The target is a DUF4116 domain-containing protein from the Parcubacteria group.

Target sequence: MNEDLLKNQEFVKKKNKFLSAMKSGREIKIDELITDNELMADKETVLCMLQTQGGDLLKHVSANLKDDEQVVFQACTNEGVNPAMNDATPFEHASERIKSSDQFMSKLKKYWLAFGRNDQAGLIQRYSLQRKNNLAS

Starting nanobody, numbered sequentially along the chain: QVQLAESGGGLVQPGGSLRLSCSASGGVDSINRMGWYRQAPGKQRELVASIMLLYFGRTNYADSVKGRFTISRDNVEKRVYLEMNNLKPEDTAVYYCNAVTDDGAYWGQGTQVTVSS

Predicted complex (target, then binder):
Amino acid sequence: MNEDLLKNQEFVKKKNKFLSAMKSGREIKIDELITDNELMADKETVLCMLQTQGGDLLKHVSANLKDDEQVVFQACTNEGVNPAMNDATPFEHASERIKSSDQFMSKLKKYWLAFGRNDQAGLIQRYSLQRKNNLAS
Amino acid sequence: QVQLAESGGGLVQPGGSLRLSCSASGGVDSINRMGWYRQAPGKQRELVASIMLLYFGRTNYADSVKGRFTISRDNVEKRVYLEMNNLKPEDTAVYYCNAVTDDGAYWGQGTQVTVSS
């Protein structure tokens, strides 16, 4: 059997095990999930994780997916994630390109203001000002 | 574009019950979550309940409504319901349905709920 085929079968098996548990609301071994580099590079797994386990987990996701606007938007818009667990917004873990995107930040601020989350919109505004001040230095 | 229509609001006495309904139309295939928010005069809009339309349908509730309100979904018709029991004057607000998609959020026009003795 081809070694690449065996590795793919092993990946699909572990991916389906985590997806099945997360999609059904069963408890998962979160430390095993977030330390698996292959799973943290898999967009389907990451989206399910961010939507079911918490958007603050974006910090563990691959660099390529931290640059994915859908992934970052879903992490930042998962209700009840940031203020309940810690003070950090998932946006801080996005790629530098996304963190420099006025268009993306405006989309997030509009979202949070529409939901009455002035606290979340304020965090993004402070982050934007800090970045602009650093670039101006 | 997603359009949302709320119904079921009204005037009720304390301790009474209401059932709100929200239907989605338009680009409904992209909806990930739906929910209910409320806004009383002079206050900020606040979460009441939300339900995921993807996966197992995880629900979230504001602490002030836990045990009294129940959100549910009809994923085929892209509808959500809010069963409100043991209503209190503090529940008086405009209740808004919302839907969250891959690209953003959509809101209904709101339905008034008034709890008055």

All structures here were computed, and every statement about binding is a prediction drawn from them rather than a measurement.

## Variant 1: changes across the CDRs

In silico, N32F/M52Y/L54Q/D102F raised affinity greatly, and this variant became the current lead. All four original side chains had only grazed the target. In CDR2, Y52 now lay against target Q51 and hydrogen-bonded to target N78 and the E79 backbone, while Q54 hydrogen-bonded to target Q51. In CDR3, F102 rested on target Q70 and F73, its backbone bonding to target K107. F32 in CDR1 remained in light contact.

Some contacts were lost, including a hydrogen bond from binder Y55 to target Q51. The better-engaged side chains probably outweighed these losses, though no single change could be credited.

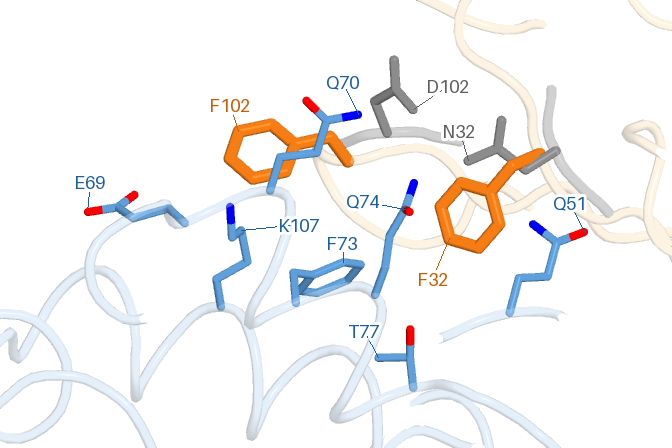
D102F and N32F near target Q70, F73, Q74, T77 and K107, with old side chains gray, new ones orange and target residues blue. Throughout, dashed lines are the polar contacts of just the one model drawn; the discussion ignores those that don't recur across predictions.

## Variant 2: position 98

Once N98R was made, the predicted interaction was badly undermined. N98 in CDR3 had sat against target F115, and the arginine variant could not be placed reliably on the target. A long, charged side chain may have been too much to accommodate beside that aromatic ring.

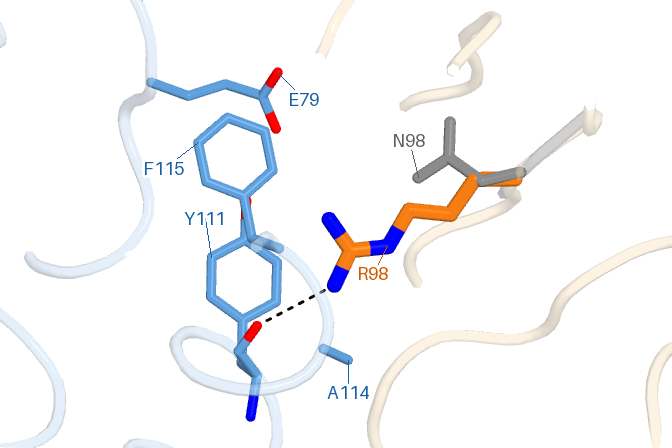
N98R with target E79, Y111, A114 and F115.

## Variant 3: positions 54 and 101

The computed verdict on Q54E/T101D was a loss. E54 gave up the hydrogen bond to target Q51 and only brushed target Q74, while CDR3 position 101 barely reached target F73 before or after. Binder Y52 also lost its bonds to target N78 and E79. New packing by binder F32 and Y55 apparently did not compensate.

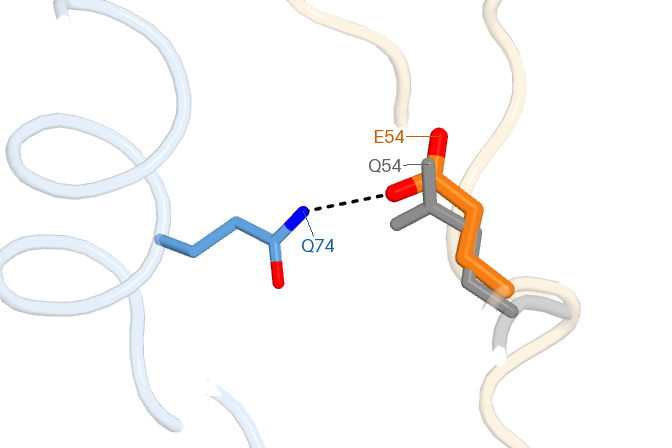
Q54E near target Q74, with the old binder laid onto the new pose.

## Variant 4: position 54

The predicted effect of Q54R was unfavorable for binding. Arginine kept only a faint contact with target Q51 in place of the hydrogen bond, although binder Y55 gained packing against target T52 and binder R58 bonded to target N78. This single change suggested that glutamine's length and neutral amide, which can both donate and accept hydrogen bonds, suited the site.

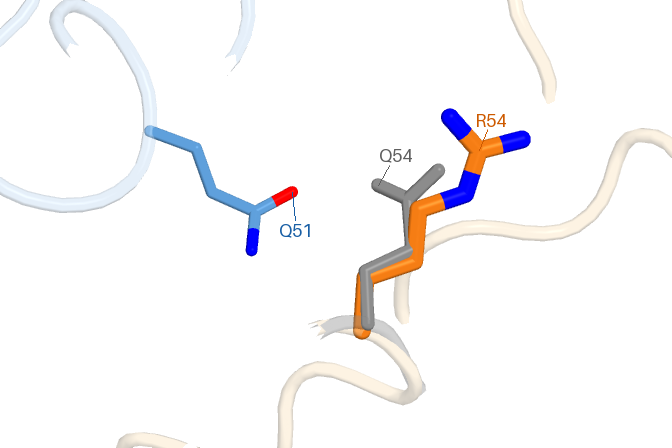
Q54R beside target Q51.

## Variant 5: positions 32, 54, 58 and 102

F32N/Q54L/R58Y/F102D was predicted to be strongly destabilizing for binding, and no dependable complex emerged. Three changes restored starting residues, removing the side chains that had met target Q51, Q70 and F73. The fourth replaced R58 in CDR2, which had hydrogen-bonded to the backbone of target Q51 and G80. Retaining Y52 was not enough in this combination.

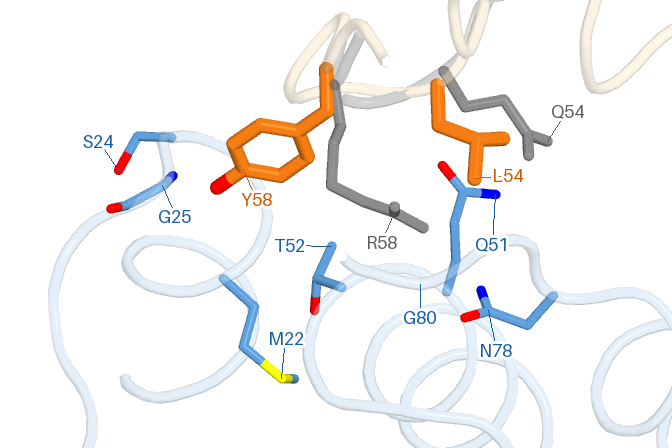
R58Y and Q54L near target Q51, T52, N78 and G80, with the variant laid onto the earlier pose.

## Variant 6: positions 54 and 58

In silico, Q54W/R58T lowered affinity. W54 leaned on target Q70 instead of bonding to target Q51. T58 bonded to Q51 and touched target T52, but did not reach target G80 as arginine had. Binder S50 and Y52 lost their hydrogen bonds to the target's N78–E79 loop, which may have cost more than the added packing by binder F32 and Y55 returned.

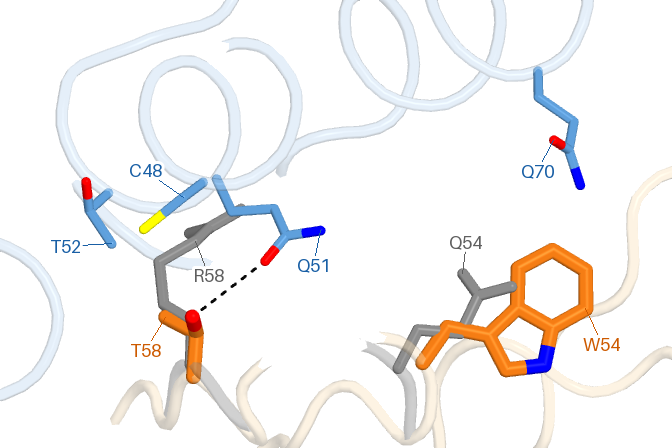
Q54W and R58T near target Q51, T52 and Q70, with the old binder laid onto the new pose.

## Variant 7: positions 56 and 102

With F56I/F102R in place, the modelled interaction was severely weakened, leaving no trustworthy pose. F56 in CDR2 had covered target K23, S24, G25 and T52 and made a backbone-to-backbone hydrogen bond with K23. Isoleucine offers less flat surface for such packing, and R102 may have brought positive charge too close to target K107. Either change could have been responsible.

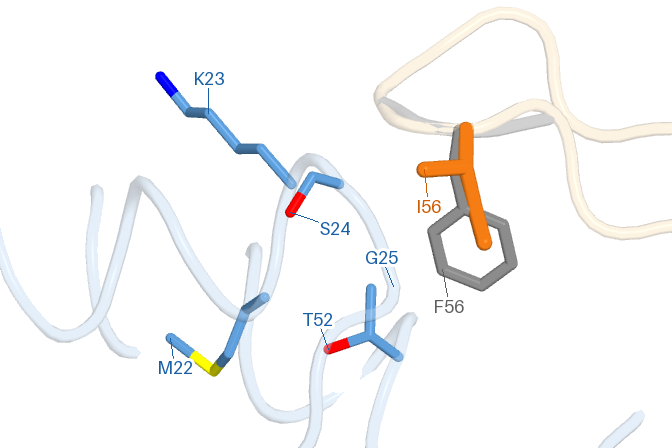
F56I near target M22, K23, S24, G25 and T52, with the variant laid onto the earlier pose.

## Variant 8: positions 33 and 98

For R33K/N98R, the predicted verdict was a large loss, with the binder's placement uncertain. R33 in CDR1 had formed a salt bridge with target E79 and hydrogen bonds to target Y111 and the T77 backbone. Lysine keeps the charge but lacks the branched guanidinium group that can span several partners. Because N98R had already done comparable harm alone, the cost of R33K remained unknown.

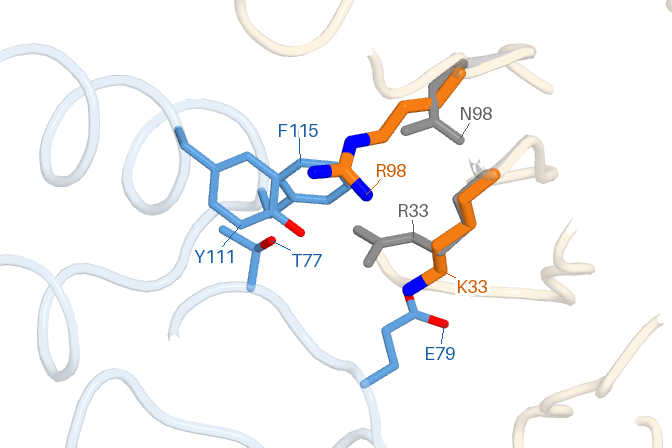
R33K and N98R near target T77, E79, Y111 and F115, with the variant laid onto the earlier pose.

## Variant 9: positions 55 and 100

The computed effect of Y55E/V100N on binding was highly unfavorable, and the complex could not be modelled with confidence. Y55 in CDR2 had nestled against target K23, C48 and Q51, and V100 in CDR3 against target Y111. Both changes put strongly polar groups where a ring or hydrocarbon had packed, plausibly making these surfaces more costly to bury.

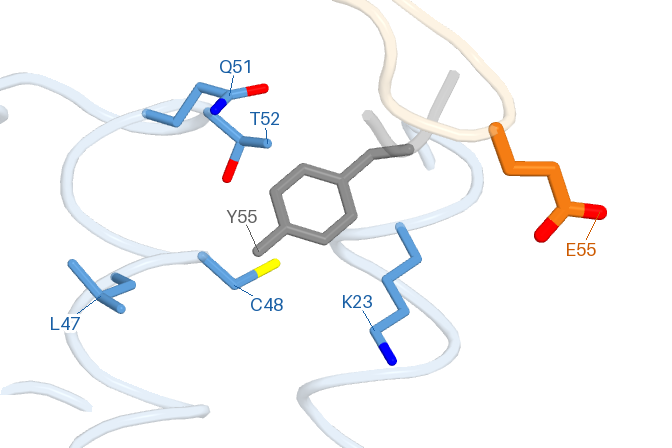
Y55E near target K23, L47, C48 and Q51, with the variant laid onto the earlier pose.

## Variant 10: positions 52 and 58

Y52D/R58G was expected to destabilize binding greatly, and it yielded no credible binding mode. Both original CDR2 residues had linked target Q51 to the target's N78–G80 loop. Glycine removed one side chain entirely, while aspartate shortened the other and introduced a negative charge that target E79 might repel.

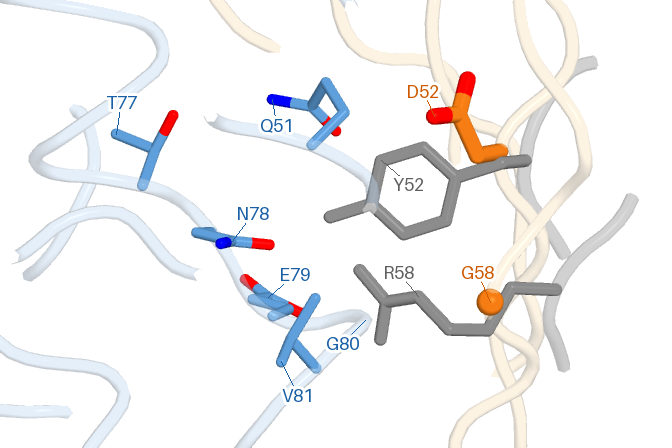
Y52D and R58G with target Q51, N78, E79 and G80.

## Variant 11: positions 58 and 102

In silico, R58K/F102N raised affinity, and the variant became the current lead. N102 lost the packing against target F73 but stayed against target Q70, kept the backbone bond to target K107 and added a hydrogen bond to target Q74. K58 gave up arginine's backbone bonds and only skimmed target Q51 and T52. A neutral amide may have suited the target's glutamines, but the contacts did not fully explain the gain, and neither change was tested alone.

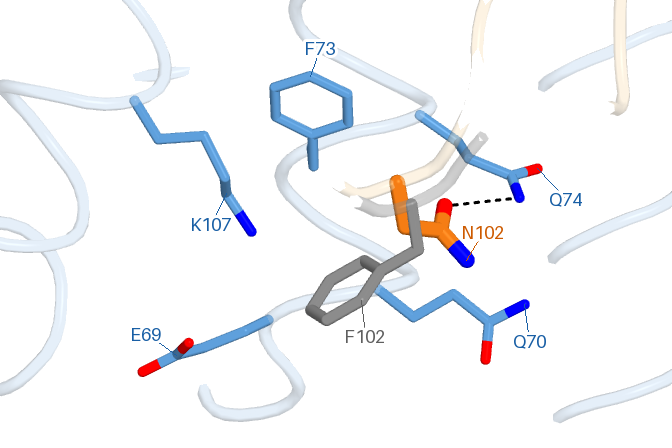
F102N among target Q70, F73, Q74 and K107.

## Variant 12: position 32

Once F32N was made, the predicted interaction was sharply undermined, and no reliable pose remained. In the current lead, F32 lay against target Q74. Restoring the small, polar starting residue probably left that surface uncovered. This isolated change showed that the ring mattered in this design, however light its contacts had first appeared.

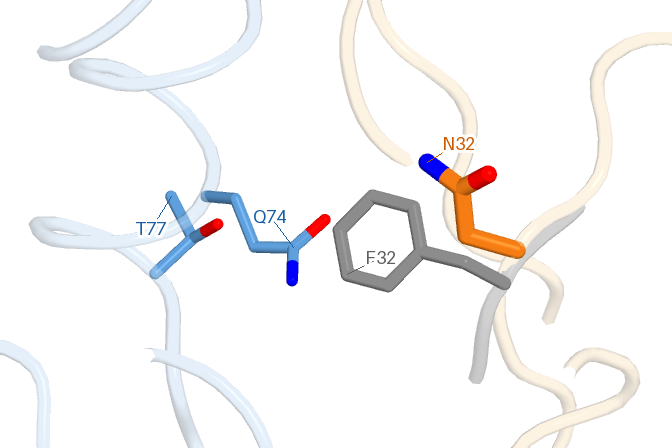
F32N near target Q74 and T77.

## Variant 13: positions 33 and 98

The modelled verdict on R33L/N98I was a heavy loss. L33 touched target F115 but surrendered the salt bridge to target E79 and the hydrogen bonds to target T77 and Y111. Binder S50 and Y52 lost their bonds to E79 as well. I98 packed against target A114 and F115, and binder V100 also reached F115. Extra hydrophobic contact apparently could not replace the polar network around E79.

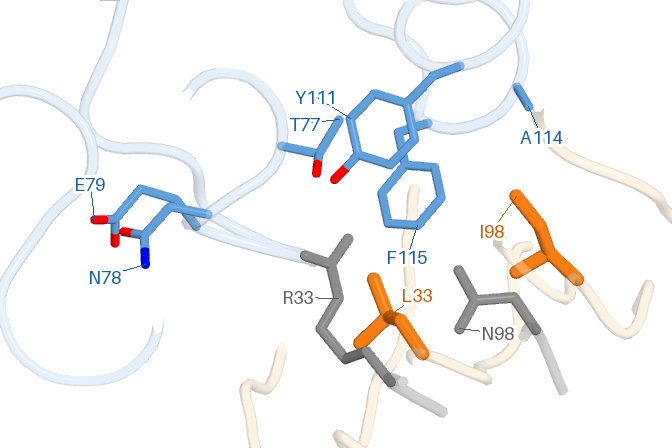
R33L and N98I with target T77, E79, Y111, A114 and F115.

## Variant 14: positions 58 and 103

The predicted effect of K58T/D103S was very unfavorable for binding, with no convincing complex. K58 had only lightly met target Q51 and T52, and D103 in CDR3 had barely reached target K107, so direct contacts explained little. Losing a longer-range attraction between D103 and K107 was one possibility.

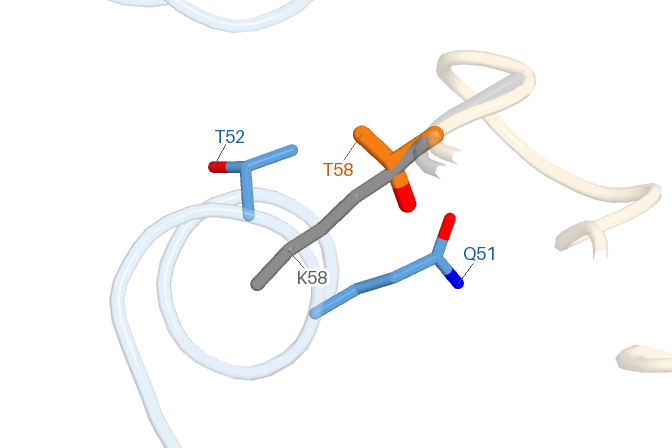
K58T near target Q51 and T52, with the variant laid onto the earlier pose.

## Variant 15: position 55

Y55F was computed to stabilize binding and became the current lead. Without the hydroxyl, the ring left target K23 and settled against target E44 and L47, while keeping C48 and Q51. Binder F32 gained packing on target F73, Q54 bonded to target Q74, and F56 reached target M22. In exchange, binder Y52 lost its bond to the target E79 backbone, and F56 lost its bond to target K23 and its contact with S24. The less polar ring probably sat more comfortably on this helix.

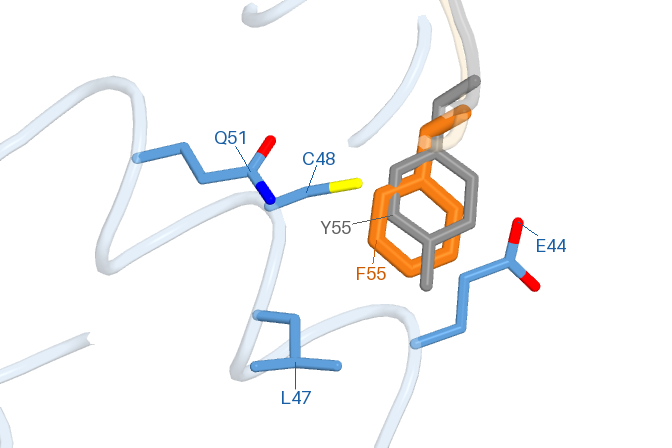
Y55F near target E44, L47, C48 and Q51, with the old binder laid onto the new pose.

## What the predictions favor

The best design overall carried N32F/M52Y/L54Q/Y55F/R58K/D102N. It had a confidently modelled interface and was predicted to bind far better than the starting nanobody.

Final sequence: QVQLAESGGGLVQPGGSLRLSCSASGGVDSIFRMGWYRQAPGKQRELVASIYLQFFGKTNYADSVKGRFTISRDNVEKRVYLEMNNLKPEDTAVYYCNAVTNDGAYWGQGTQVTVSS

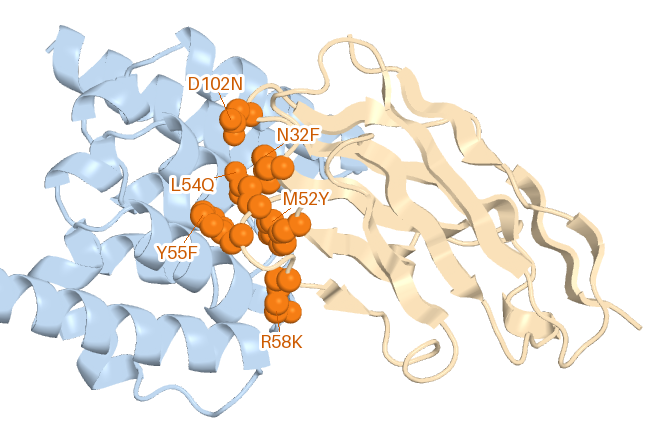
The whole final complex, with the target pale blue, the binder pale orange and side chains that differ from the start as orange spheres.

The predictions favored a polar network around the target's T77–E79 loop. Binder R33 supplied the salt bridge to target E79, binder Y37, S50 and N60 added hydrogen bonds to it, and binder Y52 bonded to target N78.

On the target's helices, they favored aromatic rings: binder F32 against F73 and Q74, F55 against E44, L47, C48 and Q51, and F56 against M22, K23, C48 and T52. Binder N98, V100, A105 and W107 covered the patch formed by target Y111 and F115. Neutral amides fared well near the target's glutamines, with binder Q54 bridging Q51 and Q74. Binder N102, whose backbone held target K107, and K58, against target T52, were supported only as a pair.

The clearest changes to avoid, each tested alone, were arginine at binder position 54 or 98 and asparagine in place of F32. Combined changes also argued, less directly, against removing R33, putting acidic residues at binder positions 52, 54 or 55, or shortening position 58 to threonine or glycine.